Client: I have a two-helix minibinder of 70 residues and want to understand what improves it. The target is an anti-sigma factor antagonist from Anaerolineae, possibly only one domain of it.
Target sequence: MAAKHPEVKLRYQADIAIIDLQGEINASADEILKPAYVEAVATNPKAVLLNMTDVEYITSTGMAILVELLAQAYQANRPLAACGLSSHYQEVFQIIRMTDYMQIFADEASALSKL
Starting binder sequence: NRRREAREIIRELLEFILREIIEVMIEIEEEEGEGDEERRRIKEELFRILMELFIELFEMYEEMEREENQ

This is the structural model for those sequences.
């Protein structure tokens, strides 16, 4: 049975910390995504990549939590990137100018080759 | 048309609020080093308000997009 809460997994490749997100990003992400980010940056990676390939939906609260995480990364001069966004969310990130503060990539392979 | 213009205004507000959230986060982290507890508290309250505004405006933006595409 599919759950509506997000799930996260932390991986590392080429000195990049990859956070795999899946499901719906909503208010519960605050309890799951923040600890994953803290763990990810503890190894001092050159960037953190949010892999959103399996993200089905982002609520308005979920989007605000992503913005908060972006602000934390930007303040700390830690590159934060995303990949695998649906075309809708790619457009949203661009038109509200989140892309002024983070890079977005079509997929993980593209992100790893360019980060 | 009027609905498209209203949605564009909301988009501009979202862009502005996003920038303000980032700036306030930077200010909060700088304030911790100075030890001025009252100024930090005021900025943390501002951050919370900006986050709440972002949530409401983003929901409105997405709702208006769905209505426009009907």
């Amino acid at each position: 049975m599919a759950a509506k809460h997000p799930e996260v997994k932390l991986r590392y490749q080429a000195d990049i910390a990859i956070i795999d997100l899946q499901g719906e990003i909503n208010a519960s992400a605050d309890e799951i995504l923040k600890p994953a980010y803290v763990e990810a940056v503890a190894t001092n990676p050159k960037a953190v990549l949010l892999n959103m390939t399996d993200v089905e939906y982002i609520t308005s609260t979920g989007m605000a939590i992503l913005v908060e995480l972006l602000a934390q990364a930007y303040q700390a001069n830690r590159p934060l990137a995303a990949c695998g966004l649906s075309s809708h969310y790619q457009e949203v990130f661009q038109i509200i100018r989140m892309t002024d503060y983070m890079q977005i990539f079509a997929d993980e392979a593209s992100a790893l080759s360019k980060l | 048309n009027r609905r498209r213009e209203a949605r564009e205004i909301i988009r501009e507000l979202l862009e502005f609020i996003l920038r303000e959230i980032i700036e306030v986060m930077i200010e909060i982290e700088e304030e911790e080093g100075e030890g001025d507890e009252e100024r930090r508290r005021i900025k943390e309250e501002l951050f919370r308000i900006l986050m709440e505004l972002f949530i409401e405006l983003f929901e409105m933006y997405e709702e208006m997009e769905r209505e426009e595409n009907q």
How does this design sit, and what are we judging it by?

Consultant: Every structure and every verdict on binding here comes from computation; nothing has been measured at the bench. In the model, both binder helices lie against a largely helical face of the target. Helix 1 runs Leu14, Leu18, Ile21, Ile22 and Met25 along target residues Ile96, Val67, Ala71 and Tyr74, while Arg11 reaches target Ile95. Helix 2 places Phe54 among target Met63, Ala64, Val67 and Ile96, flanked by Met51, Ile55 and Phe58. Charged side chains sit around this greasy core: binder Glu15 lies by target Ile96 and Arg97, Glu62 hydrogen-bonds to target His88, and Glu65 sits near target Glu91, a like charge. This design is the first template.

Client: Start with helix 2. I only have budget for variants that improve binding. Does F54Y + I55K qualify?

Consultant: It doesn't; predicted binding goes down by a large margin. In the template, Phe54 fills a pocket lined by target Met63, Ala64, Val67 and Ile96, and Ile55 lies against target Ser60, Thr61 and Ala64. The model finds no trustworthy placement for the variant, so its new contacts can't be read. A plausible reason is that a hydroxyl and a positive charge are both poorly suited to a mostly nonpolar patch, though the pair can't say which matters more. The template stays as it is.

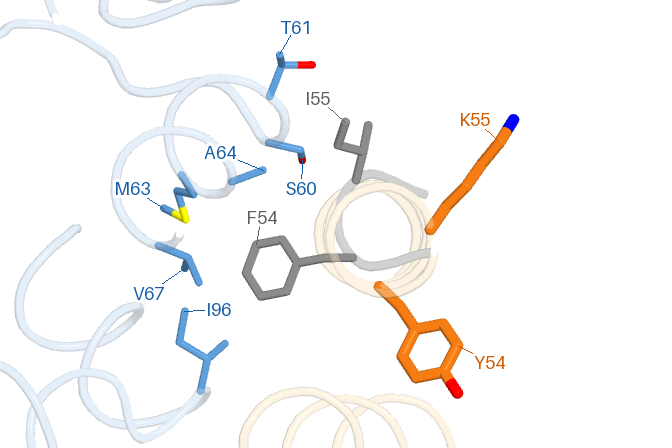
Close-up of F54Y + I55K, with the old side chains in gray, the new ones in orange and target residues Ser60, Thr61, Met63, Ala64, Val67 and Ile96 in blue. Only one of the repeated predictions is pictured each time, with dashes for its possible hydrogen bonds; some don't hold up in repeat predictions, and the text doesn't count them.

Client: Now the middle of helix 1. Quick sanity check on I22Y: gain, loss, or wash?

Consultant: Loss, and a large one by prediction. Ile22 normally nestles against target Ala71, Tyr74 and Tyr101. With Tyr22 the binder is modelled in a different pose, and the new side chain keeps no lasting contact with the target. Tyrosine is bulkier and carries a polar hydroxyl, so it probably doesn't fit the space that isoleucine occupies. The template is unchanged.

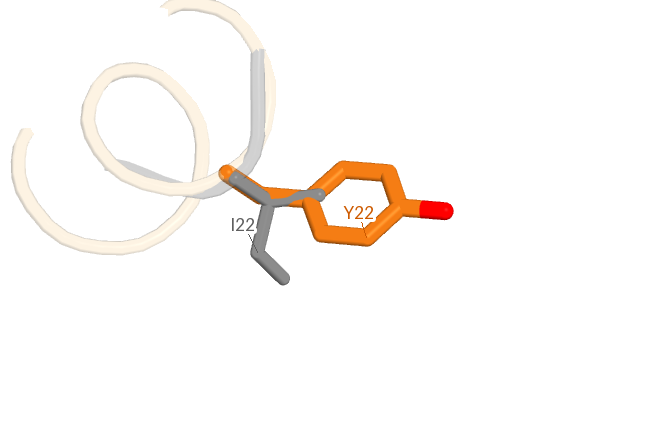
Close-up of I22Y, with the old binder laid onto the new pose; no target residue is close enough to be drawn.

Client: Back to position 54, this time by itself. Classify the effect of F54Y on binding to the target as increased, decreased, or unchanged.

Consultant: Decreased, again strongly, according to the model. Phe54 touches target Met63, Ala64, Val67 and Ile96; Tyr54 holds none of them steadily, and the binder settles in another pose. The two side chains differ only by a hydroxyl, so the likely problem is a polar group brought into a nonpolar pocket. This substitution is therefore enough to cause a large predicted loss without any change at 55. The template keeps Phe54.

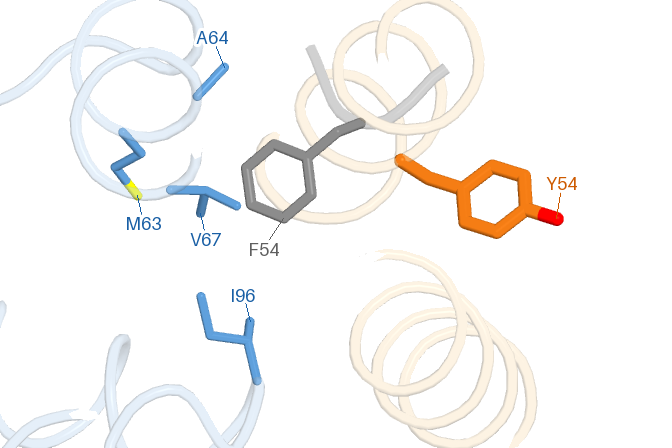
Close-up of F54Y, with target residues Met63, Ala64, Val67 and Ile96.

Client: Next, one substitution on each helix. Would swapping the template for the L18F + Y61F variant improve our hit against the target?

Consultant: No, a setback, and the predicted drop is large. Leu18 starts out against target Val67, Met98 and Tyr101, and Tyr61 against target Ile95. After the swap the pose shifts and neither phenylalanine keeps a steady contact. Arg11 also loses its hydrogen bond to the backbone of target Ile95, and Met25 loses target Gln72. Extra bulk at 18 may be what crowds the interface, but the two substitutions arrive together, so that remains a guess. Neither is carried forward.

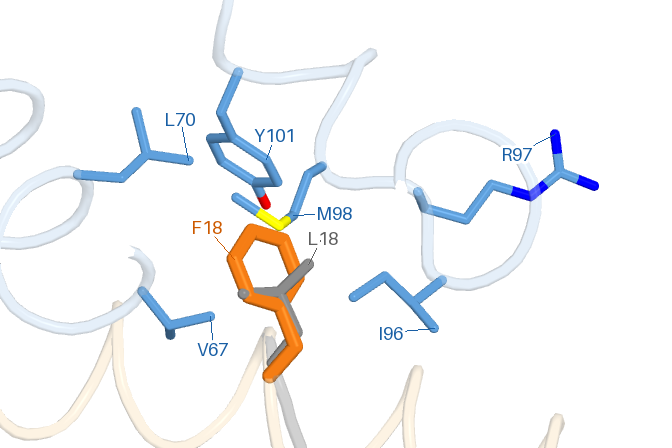
Close-up of L18F from the L18F + Y61F variant, with target residues Val67, Leu70, Ile96, Arg97, Met98 and Tyr101.

Client: Now the acidic end of helix 2. I only have budget for variants that improve binding. Does E62Q + E65I qualify?

Consultant: It doesn't; binding is expected to fall sharply. Glu62 hydrogen-bonds to target His88 in the template, while Glu65 sits near target Glu91, where like charges should repel. Removing that repulsion might sound helpful, yet the pose shifts, Gln62 and Ile65 make no steady contact, and Met25 loses target Gln72. Losing the negative charge at 62 could be the cost, but this pair doesn't separate the two positions. Both glutamates stay.

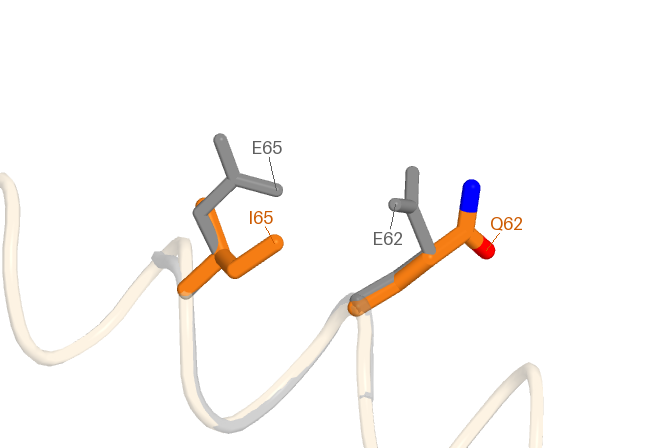
Close-up of E62Q + E65I, with the old binder laid onto the new pose; no target residue is close enough to be drawn.

Client: Move to the start of helix 1. Quick sanity check on R11I: gain, loss, or wash?

Consultant: Gain, by prediction. Arg11 both lies against target Ile95 and hydrogen-bonds to its backbone. Ile11 gives up the hydrogen bond but still covers Ile95, and Glu65 no longer sits close to target Glu91. The likely benefit is a nonpolar side chain meeting a nonpolar neighbor, with no charge to bury. R11I joins the template, and everything that follows is built on it.

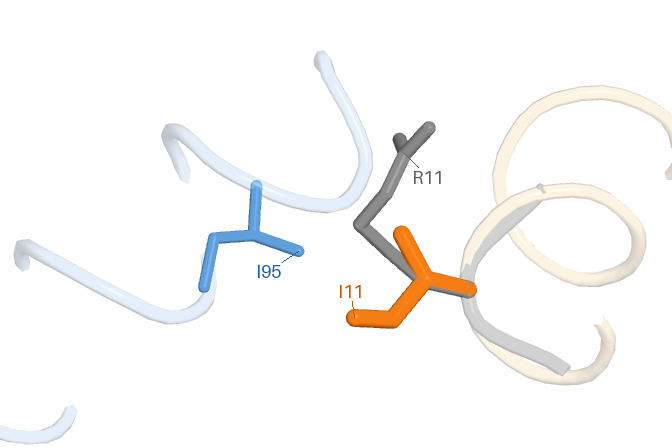
Close-up of R11I, with target residue Ile95.

Client: One turn further along helix 1, then. Classify the effect of L14M on binding to the target as increased, decreased, or unchanged.

Consultant: Unchanged, as far as the model can tell. Leu14 rests on target Ile96, and Met14 does the same. Both are nonpolar and of similar size, which probably explains why the exchange costs nothing and earns nothing. The template keeps Leu14.

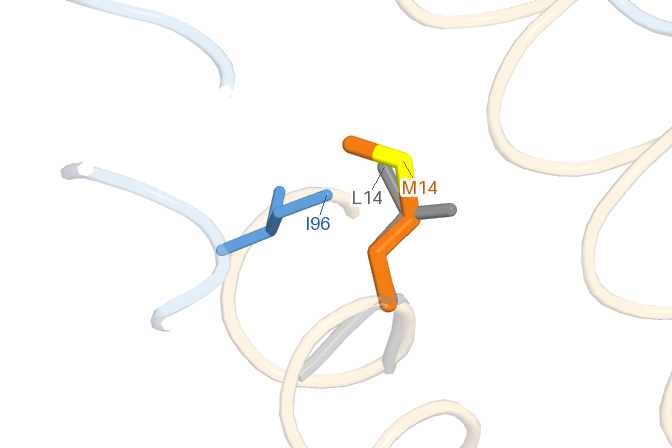
Close-up of L14M, with target residue Ile96.

Client: Beside it is an acidic residue. Would swapping the template for the E15H variant improve our hit against the target?

Consultant: No, it's a lateral change in the predictions. Glu15 lies along target Ile96 and Arg97. His15 keeps both contacts and adds a hydrogen bond from its side chain to the backbone of target Ile95. Elsewhere, Phe58 picks up target Ile96 and Tyr61 picks up Ile95, but Glu62 loses its hydrogen bond to target His88. Those gains and that loss may offset one another, though the contacts can't prove it. Glu15 remains for now.

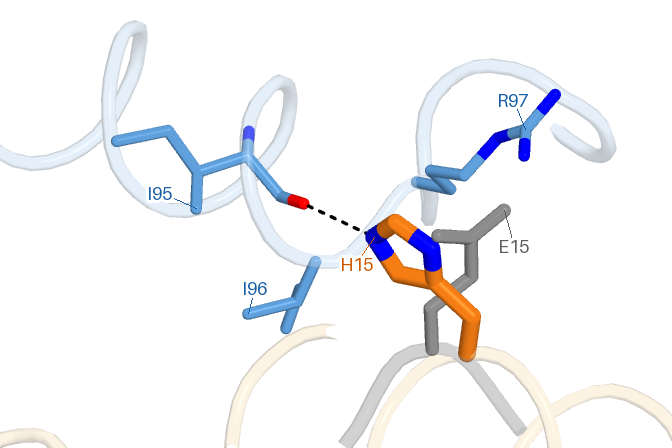
Close-up of E15H, with target residues Ile95, Ile96 and Arg97.

Client: Let's isolate position 62. I only have budget for variants that improve binding. Does E62A qualify?

Consultant: It doesn't; predicted binding goes down, and by a lot. Glu62 offers target His88 a hydrogen bond. Ala62 has no polar group in its side chain to replace it, makes no steady contact, and the whole pose shifts. The inference is that an acidic, hydrogen-bonding side chain is useful here. The template holds on to Glu62.

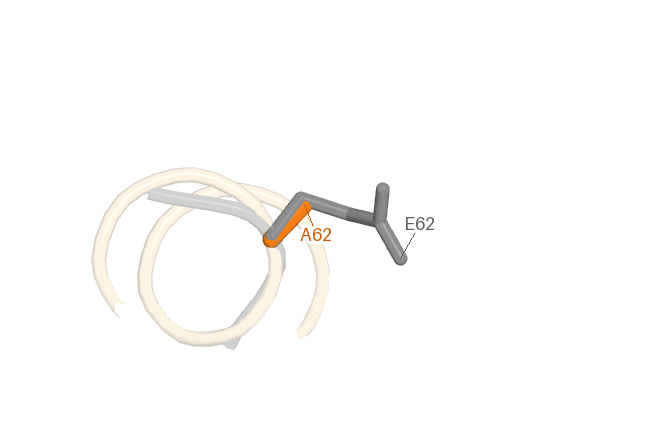
Close-up of E62A, with the old binder laid onto the new pose; no target residue is close enough to be drawn.

Client: At the beginning of the helix 2 contact stripe sits an aromatic residue. Quick sanity check on F47L: gain, loss, or wash?

Consultant: Loss, a clear one in the model though not among the most severe. Phe47 lies against target Glu68, probably along the nonpolar part of that side chain. Leu47 is smaller and only grazes it, so reduced coverage is the likely reason. Phe47 stays in the template.

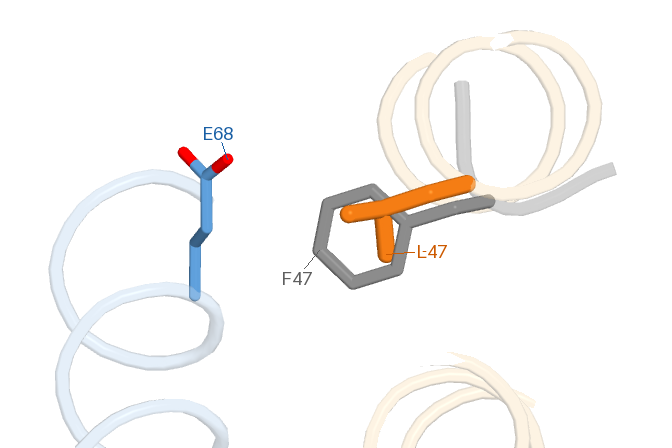
Close-up of F47L, with target residue Glu68.

Client: Return to position 14 with a much smaller side chain. Classify the effect of L14A on binding to the target as increased, decreased, or unchanged.

Consultant: Decreased, with a large predicted drop. Leu14 covers target Ile96, whereas Ala14 hardly reaches it, and Glu62 loses its hydrogen bond to target His88 as well. Methionine holds its ground at this position and alanine doesn't, which suggests that side-chain size matters here. Leu14 is retained.

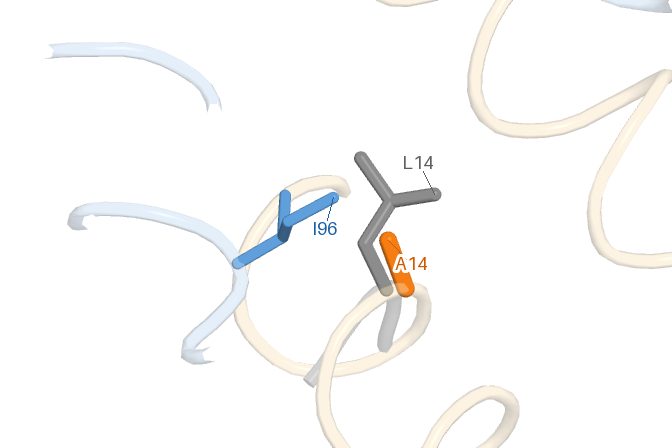
Close-up of L14A, with target residue Ile96.

Client: Would swapping the template for the L14G + I21V variant improve our hit against the target?

Consultant: No, a setback, and a large one by computation. Leu14 covers target Ile96 and Ile21 covers target Val67, but the variant yields no reliable pose, so there are no new contacts to interpret. Glycine has no side chain to cover Ile96, which fits the loss seen with alanine. What valine does at 21 can't be told from this pair. The template doesn't change.

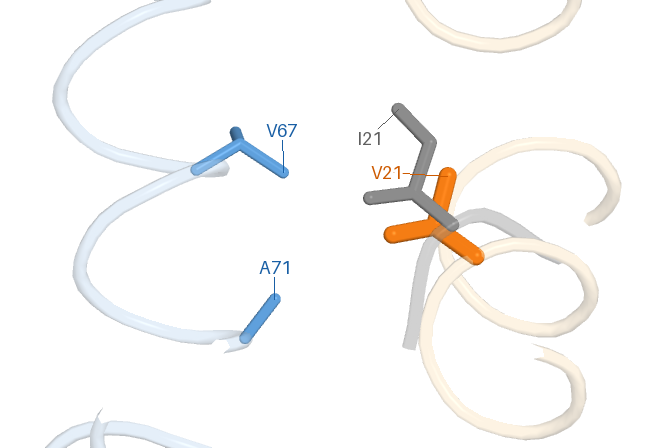
Close-up of I21V from the L14G + I21V variant, with target residues Val67 and Ala71.

Client: Another pair, one substitution per helix. I only have budget for variants that improve binding. Does E15R + M51L qualify?

Consultant: It qualifies; predicted binding goes up. Arg15 keeps Glu15's contacts with target Ile96 and Arg97 and adds a side-chain hydrogen bond to the backbone of Ile95, despite sitting near the like charge of Arg97. Leu51 keeps Met51's contact with target Glu68 but gives up Ala64, and the hydrogen bond from Glu62 to His88 disappears. The contacts don't fully explain the gain: His15 makes a similar hydrogen bond without any benefit, and M51L has no trial of its own. Both substitutions enter the template, which now carries Ile11, Arg15 and Leu51.

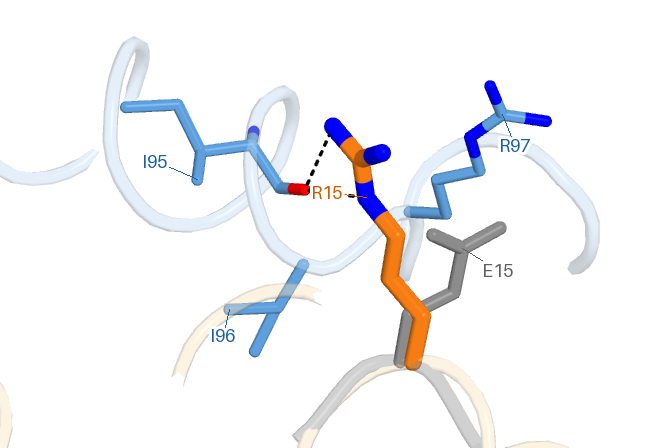
Close-up of E15R from the E15R + M51L variant, with target residues Ile95, Ile96 and Arg97.

Client: On that new template, quick sanity check on I21M + F54R: gain, loss, or wash?

Consultant: Loss, and the model makes it a heavy one. Ile21 sits on target Val67, and Phe54 in its pocket of Met63, Ala64, Val67 and Ile96. No dependable pose emerges for the variant. A positive charge at 54 is a likely culprit, since even tyrosine's hydroxyl fares badly there, but methionine's share at 21 is unknown. The template keeps both original residues.

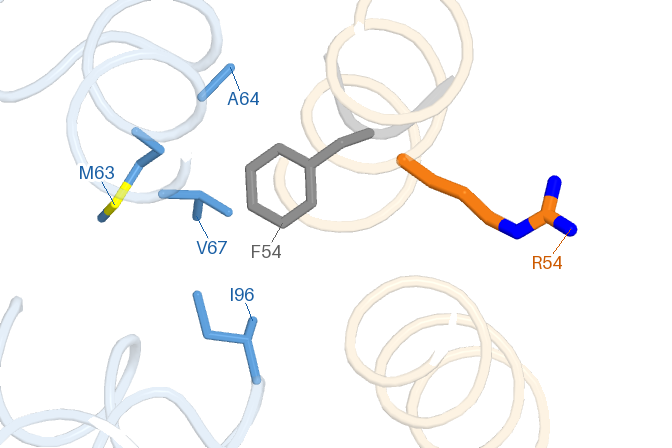
Close-up of F54R from the I21M + F54R variant, with target residues Met63, Ala64, Val67 and Ile96.

Client: Position 22 again, with a different side chain. Classify the effect of I22M on binding to the target as increased, decreased, or unchanged.

Consultant: Unchanged, on the predictions. In the current template Ile22 touches target Leu70, Ala71, Tyr74 and Tyr101, and Met22 touches the same four. A flexible nonpolar side chain seems to be accommodated where tyrosine isn't. With no gain to bank, Ile22 stays.

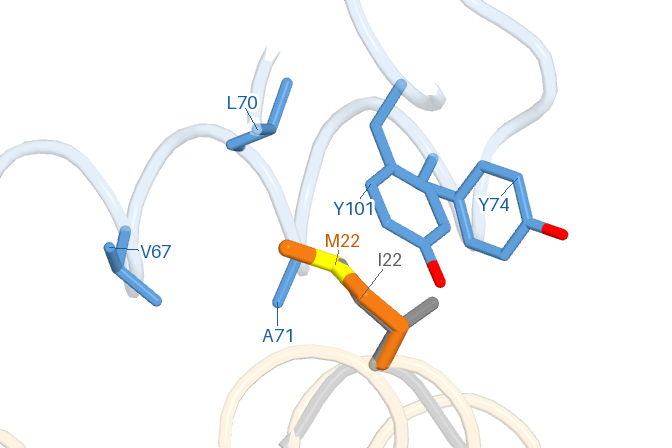
Close-up of I22M, with target residues Val67, Leu70, Ala71, Tyr74 and Tyr101.

Client: And its neighbor, position 21, by itself. Would swapping the template for the I21F variant improve our hit against the target?

Consultant: No, a setback, with a large predicted loss. Ile21 touches only target Val67, while Phe21 touches Val67, Glu68 and Ala71. More contact at this one position doesn't mean a better interface, because Met25 loses target Gln72 and Gln75. The bulkier ring probably disturbs its surroundings. The template keeps Ile21.

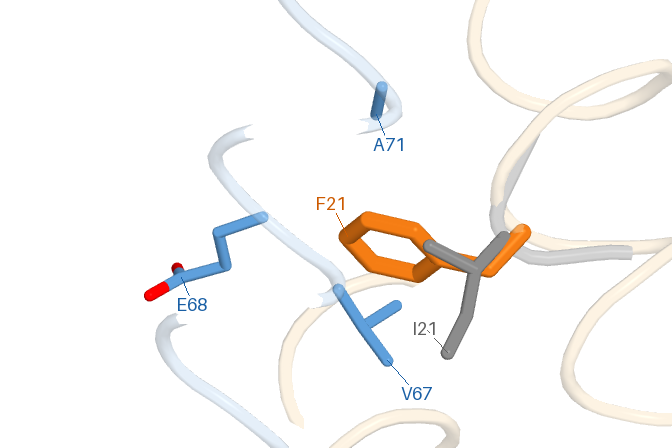
Close-up of I21F, with target residues Val67, Glu68 and Ala71.

Client: Which design comes out on top, and how does it compare with the start?

Consultant: The best design is the starting sequence with R11I + E15R + M51L, and its predicted binding is far better than the start's. The model is confident of its interface. The greasy core is preserved, Arg15 bonds to the backbone of target Ile95, Glu59 hydrogen-bonds to target Ser60, and Glu62 now does so with target Tyr57 instead of His88.
Final binder sequence: NRRREAREIIIELLRFILREIIEVMIEIEEEEGEGDEERRRIKEELFRILLELFIELFEMYEEMEREENQ

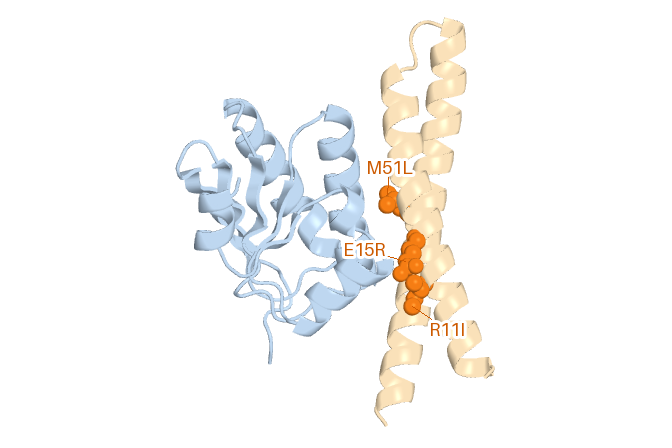
The whole final complex, with the target in pale blue, the binder in pale orange and the side chains that differ from the start as orange spheres.

Client: So what does this target want from a binder?

Consultant: The predictions favor two helices presenting a continuous nonpolar stripe, with polar groups kept to its edges. On helix 1, position 11 favors isoleucine over arginine against target Ile95. Position 14 needs a leucine-sized nonpolar side chain over Ile96: methionine serves equally well, alanine is too small. Position 22 accepts isoleucine or methionine but not tyrosine. Position 21 favors isoleucine over phenylalanine; valine and methionine appear only in losing pairs, so they remain unresolved.

On helix 2, Phe54 looks central, and even one added hydroxyl is predicted to be costly. Phe47 is favored over leucine beside target Glu68. Position 62 favors glutamate over alanine, although its hydrogen-bonding partner can change. Arginine at 15 and leucine at 51 are favored as a pair, with the credit undivided.

What to avoid is polarity in the core, side chains too small to cover Ile96, and added bulk where the fit is already close. Leu18, Tyr61, Ile55 and Glu65 are best left alone for now, since they change only in losing pairs that don't show which substitution does the harm.